Engineer: The target is Suppressor of fused domain protein from a Gammaproteobacteria bacterium: MKFSKFETGLYLYIANTFGTDANLQSHEYSDGYRSGNVLIGDKSDPIQVIFSFPQKSDDCYLMITDGDPEELAKEVAALQEYNENNTHLCKDHTVPTENRYLNNAGWYSYLITSPRISYSDFSPLHKIGDREIRFHLALPLTQQEREIKMNNGINSLIEQFAAKNRDTISFNQPHNKAKQAWTR

The starting minibinder is: MTREELKSRIKEITGGSLSEDELEEVTSVLQDFAKNGNPSSLPDEVSEERVATLIKAAVALLN

Analyst: All structures and binding changes here are computed predictions, not laboratory measurements.

Engineer: Imagine the starting binder with only E48K/L54Q. How does its affinity compare?

Analyst: Predicted affinity is far lower. Binder Glu48, in helix 3, originally makes a backbone hydrogen bond with target Met1 and rests against Met1, Phe3 and Leu24, while binder Leu54 grazes target Thr8 and Leu12. The variant has no reliable bound arrangement, so contacts cannot explain the loss.

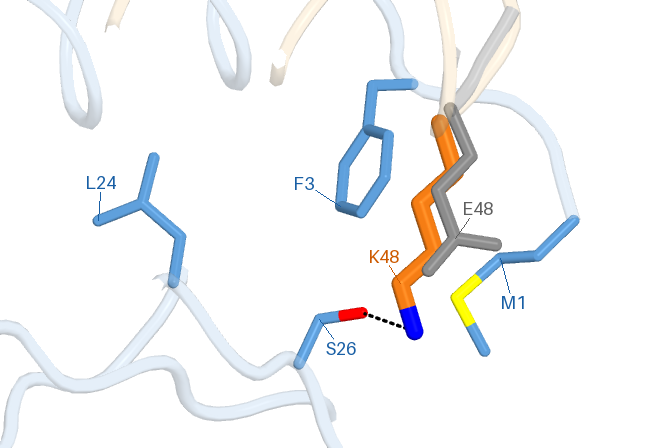
E48K near target Met1, Phe3, Leu24 and Ser26, with the old side chain gray, the new one orange and target residues blue. In every panel, a dashed line is a polar contact in that particular model; some don't hold up in repeat predictions, and the text doesn't count them.

Engineer: Does N38H/L42R make the binder stickier?

Analyst: No, it is predicted to be less sticky. In the reference, binder loop residue Asn38 hydrogen-bonds to target Gly129's backbone, and binder Leu42 lies against target Lys5 and Thr8. The variant docks differently, and neither new residue holds a contact. Arginine may be unwelcome beside that positive lysine.

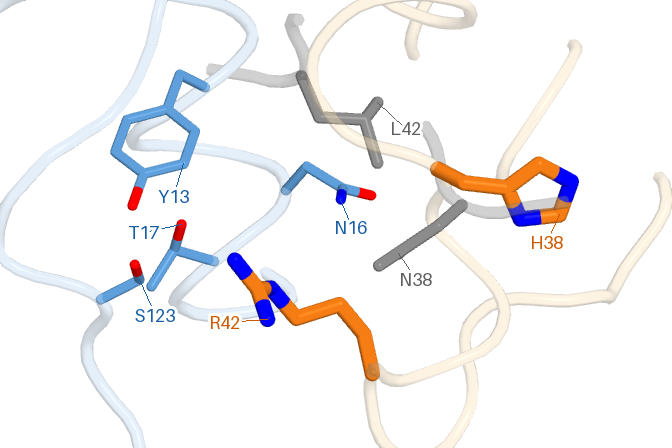
N38H/L42R, with the old binder overlaid on the new pose, near target Tyr13, Asn16, Thr17 and Ser123.

Engineer: What affinity change is expected for V46I/V51Y?

Analyst: A large predicted decrease. Binder Val46, in the strand, pairs backbones with target Phe3, and binder Val51, in helix 3, nestles among target Phe3, Thr8 and Tyr11. Larger side chains may crowd this patch, though the variant's placement is too uncertain to tell.

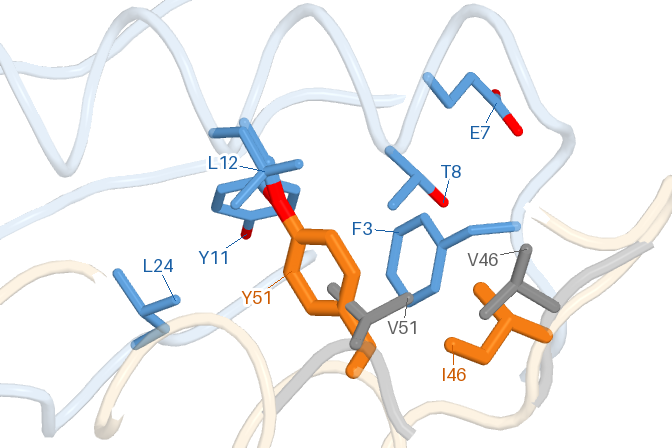
V46I/V51Y near target Phe3, Thr8, Tyr11 and Leu12.

Engineer: Does S40P/V51A improve binding?

Analyst: No, a large regression is predicted. Binder Ala51 reaches target Phe3 but loses Thr8 and Tyr11, suggesting an underfilled patch. Binder position 40 skims target Lys5 either way, although proline could also constrain the loop.

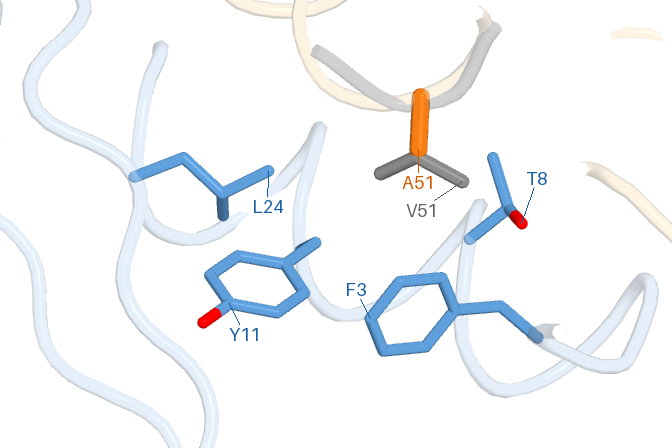
V51A near target Phe3, Thr8, Tyr11 and Leu24.

Engineer: How would a version with E48N/I55E compare?

Analyst: Its computed affinity is far lower. Binder Ile55, in helix 3, covers target Tyr11, Ala15 and Ala22. Glutamate there hydrogen-bonds to target Tyr11 and the Asn23 and Leu24 backbones, which may not repay the cost of burying a charge. Binder Asn48 also loses packing against target Met1 and Leu24.

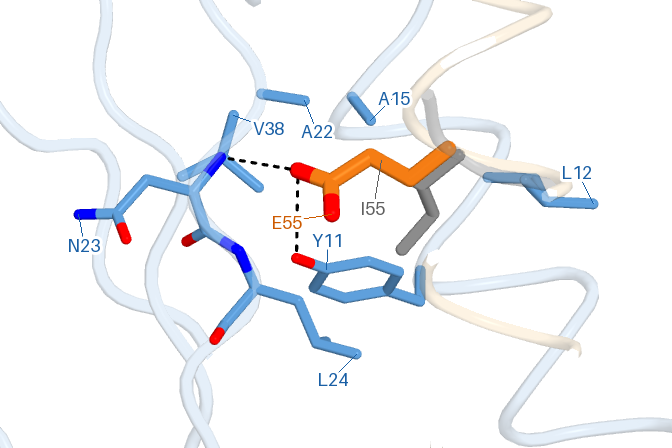
I55E near target Tyr11, Ala15, Ala22, Asn23 and Leu24.

Engineer: Is the binder stickier with D44Q/E45V?

Analyst: No, it is modelled as about equally sticky, so the reference stays. Binder Gln44 keeps the backbone bond to target Lys5, and binder Val45 still leans on target Lys2. Neither contact needs an acidic side chain, which may explain the tolerance.

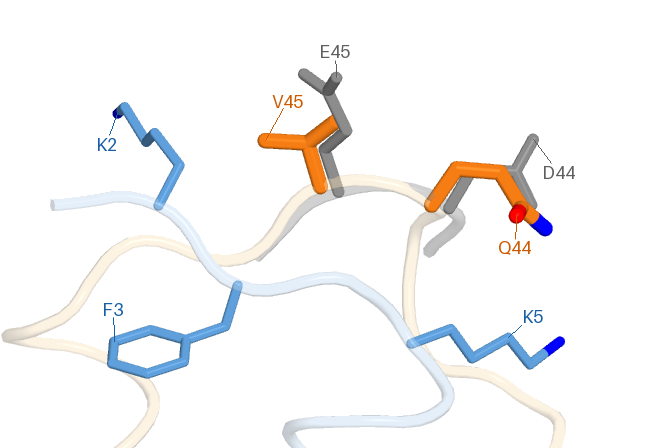
D44Q/E45V near target Lys2, Phe3 and Lys5.

Engineer: What is expected of E48V/V59L?

Analyst: A large decrease in predicted affinity. Binder Val48 loses the backbone bond to target Met1 and the contact with Leu24. Further along helix 3, binder Leu59 retains target Gly19 and Thr20 but loses Ala15. Either substitution could be responsible.

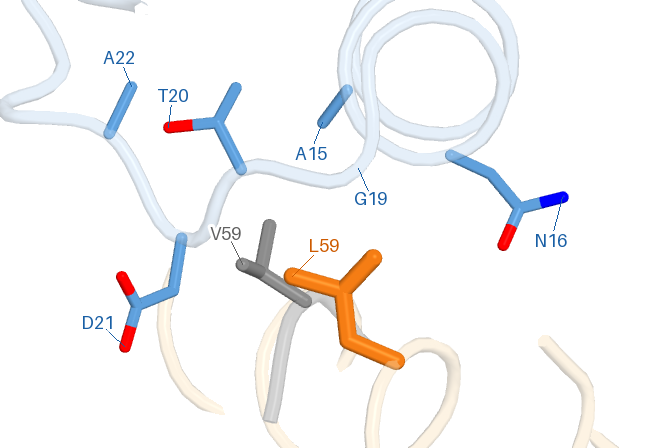
V59L near target Ala15, Asn16, Gly19 and Thr20.

Engineer: Is S8A/T53M an improvement?

Analyst: Yes, predicted binding improves, and this becomes the reference. Neither binder position, in helices 1 and 3, holds a target contact before or after. Elsewhere, binder Ile55 gains target Asp21 and binder Asn63 hydrogen-bonds to target Asn16, while binder Asp44 loses its backbone bond to target Lys5. Alanine and methionine both favor helices, so the benefit may come through the fold.

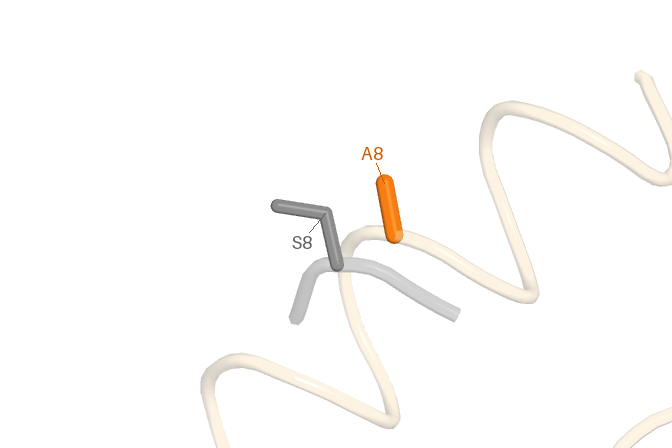
S8A, with no target residue close enough to draw.

Engineer: Suppose the new reference carries A60E. How does affinity compare?

Analyst: Predicted affinity is comparable, and the substitution is not kept. Binder Ala60, in helix 3, has no lasting target contact. Glutamate approaches the like-charged target Asp21, apparently at little cost.

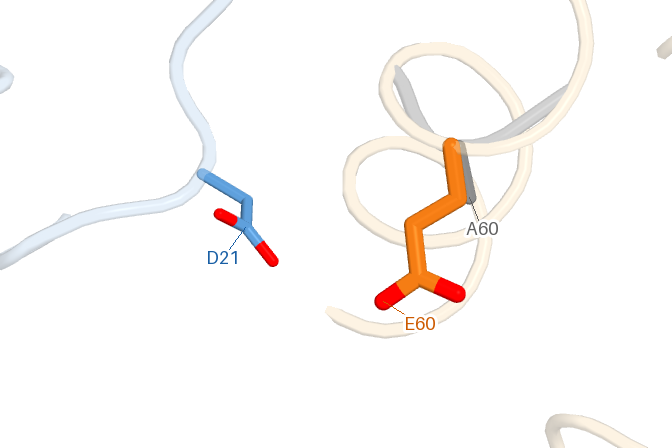
A60E near target Asp21.

Engineer: Does S28T make it stickier?

Analyst: No, less sticky by prediction. Binder position 28, in helix 2, stays off the interface, yet binder Ile55 loses target Asp21 and Leu24, and binder Asn63 loses its bond to target Asn16. Branched threonine might disturb the helix, but direct contacts offer no explanation.

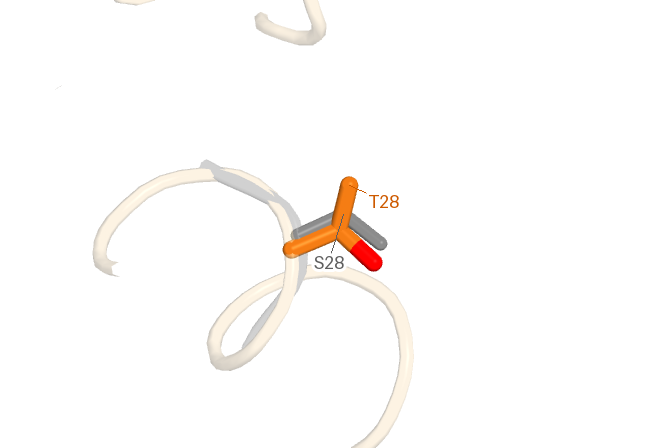
S28T, with no target residue within drawing range.

Engineer: What affinity change should E45I/E48F bring?

Analyst: A large computed decrease. In this reference, binder Glu45 forms a salt bridge with target Lys2, which isoleucine cannot. Binder Phe48 spreads over target Phe3, Tyr11, Leu24 and Gln25 but gives up hydrogen bonds to Met1 and Ser26. Extra hydrophobic contact seems a poor exchange for those polar links.

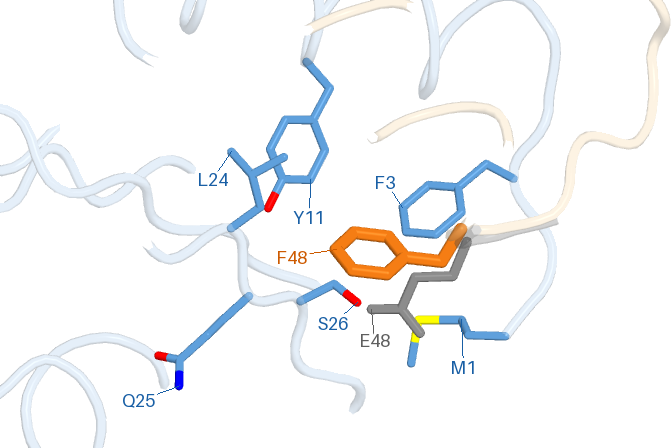
E48F near target Met1, Phe3, Tyr11, Leu24, Gln25 and Ser26.

Engineer: Does I55V/K56E improve binding?

Analyst: No, the prediction is a regression. The smaller binder Val55 loses target Leu12 and Asp21 while picking up Ala22. Binder Lys56 lightly brushes target Asp21, whereas its glutamate replacement meets target Ala22. Reduced bulk or a negative charge near that aspartate could be the cause.

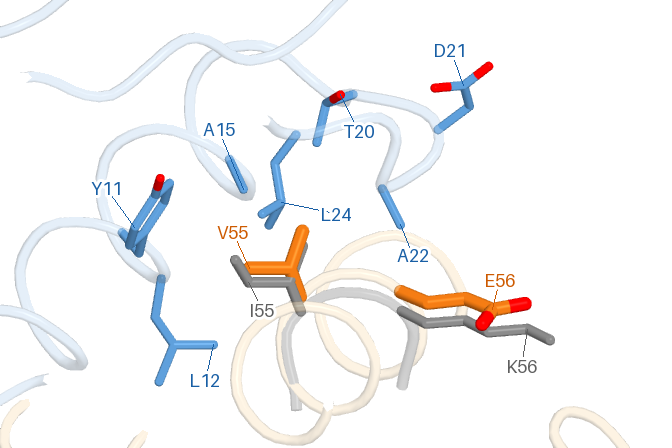
I55V/K56E near target Tyr11, Leu12, Ala15, Asp21, Ala22 and Leu24.

Engineer: Imagine E45H/A58L instead. Where does affinity stand?

Analyst: Far below the reference, as modelled. Binder His45 loses the salt bridge to target Lys2 and adds a backbone bond with target Phe3. Binder Leu58, in helix 3, presses on target Leu12 and Asn16, which alanine only grazes, while binder Ile55 loses target Leu12. The added bulk may displace existing packing.

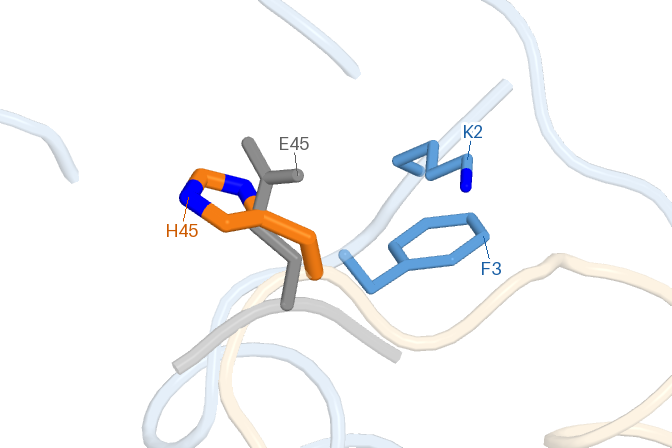
E45H near target Lys2 and Phe3.

Engineer: Is S40Q/S41A stickier?

Analyst: Yes, it is predicted to be stickier and becomes the reference. In the binder's loop, position 40 trades a glancing contact with target Lys5 for one with Gly129, and position 41 remains unengaged. These contacts do not explain the gain.

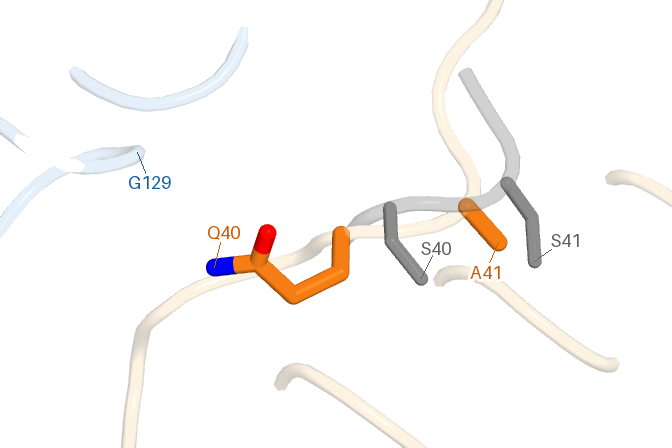
S40Q/S41A near target Gly129.

Engineer: What change is expected for L42F/V46I?

Analyst: A large drop in predicted affinity. Binder Phe42 adds target Gly9 but loses its backbone bond to target Lys5, and binder Ile46 adds packing against target Phe3. Meanwhile, binder Val51 loses target Thr8, and binder Gly37 loses its backbone bond to target His126. The larger residues may push their neighbors out of place.

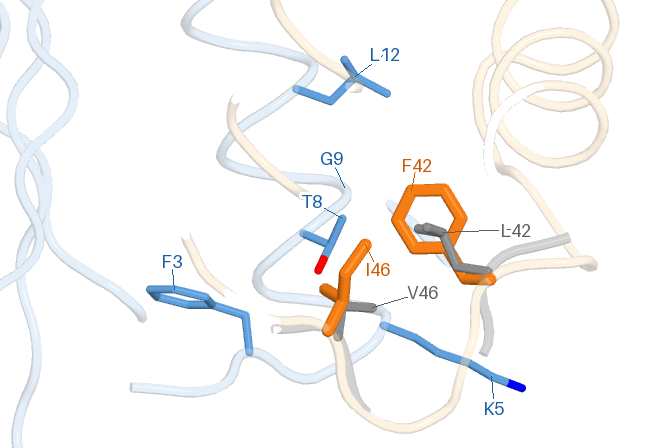
L42F/V46I near target Phe3, Lys5, Thr8, Gly9 and Leu12.

Engineer: Does N38D represent an improvement?

Analyst: No, a large regression is predicted. Binder Asn38 rests on target Ile128 and hydrogen-bonds to the Gly129 backbone, while aspartate keeps only a faint touch on that glycine. The shapes are similar, so the added charge or the missing amide donor probably matters.

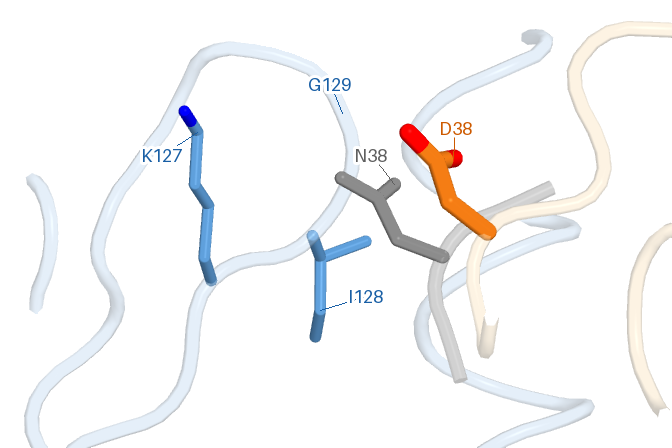
N38D near target Lys127, Ile128 and Gly129.

Engineer: How would N38F compare with the reference?

Analyst: Expected affinity is lower. Binder Phe38 contacts target Lys5, Phe6, Gly9, Ile128 and Gly129 but lacks asparagine's hydrogen bond. Like aspartate and the earlier histidine, it loses that link, though its broader packing may partly compensate.

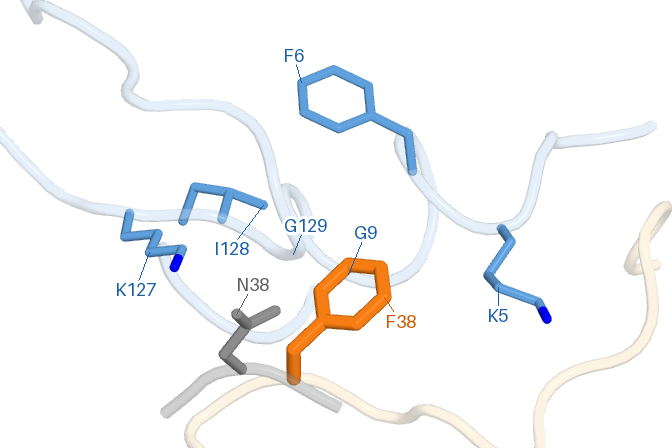
N38F near target Lys5, Phe6, Gly9, Ile128 and Gly129.

Engineer: Does L62F make the binder stickier?

Analyst: Yes, stickier by prediction, and it is kept. At the end of helix 3, binder Leu62 has no persistent contact, and phenylalanine just grazes target Asn16. The benefit may be indirect: binder Asn38 gains packing and a hydrogen bond with target Lys127, and binder Asn63 settles against target Gly19.

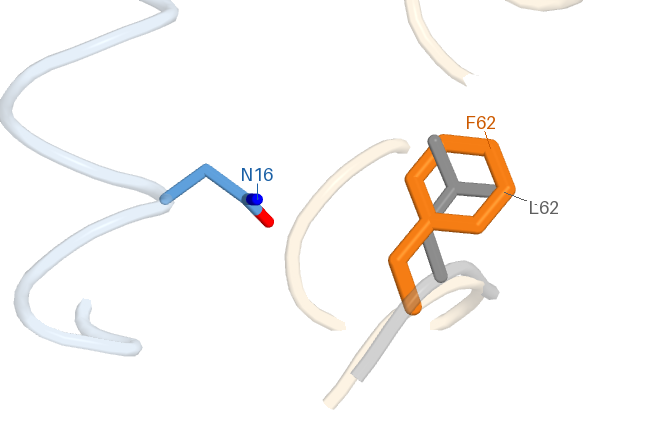
L62F near target Asn16.

Engineer: Which design is best overall?

Analyst: The one carrying S8A/S40Q/S41A/T53M/L62F, predicted to bind far better than the start, with a confidently modelled interface: MTREELKARIKEITGGSLSEDELEEVTSVLQDFAKNGNPQALPDEVSEERVAMLIKAAVALFN

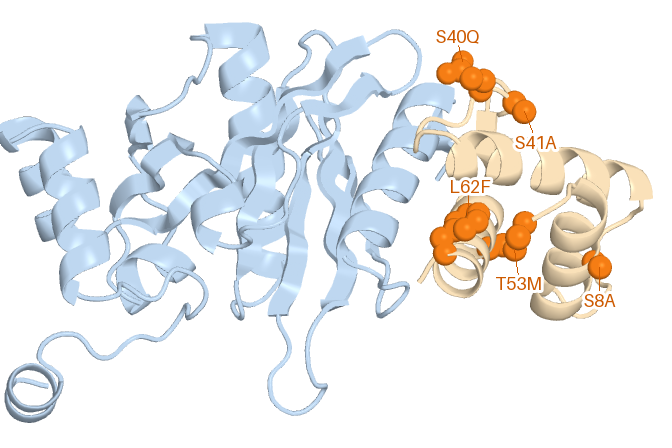
The final complex, with the target pale blue, the binder pale orange and side chains that differ from the start as orange spheres.

Engineer: What does this target want from a binder?

Analyst: The predictions favor closely fitted hydrophobic side chains along the target helix from Lys5 to Asn16 and the residues flanking it. Binder Phe33, Leu42, Val46, Val51, Ile55 and Val59 supply them, although Phe33 is never varied. They also favor backbone pairing from binder Val46 and Glu48 to target Phe3 and Met1, and a neutral amide at binder position 38 to bond with the backbone of target Lys127 and Gly129. The acids at binder positions 44 and 45 form salt bridges to target Lys5 and Lys2, yet appear replaceable in the starting design.

The predictions argue against resizing binder Val51, shrinking or charging Ile55, enlarging Leu42 or Val46, and replacing Glu48 or Asn38. Of these positions, only 38 is changed in isolation, so the other warnings are less certain. The favored substitutions all lie at the edge of the interface or away from it, leaving the central side chains as they are.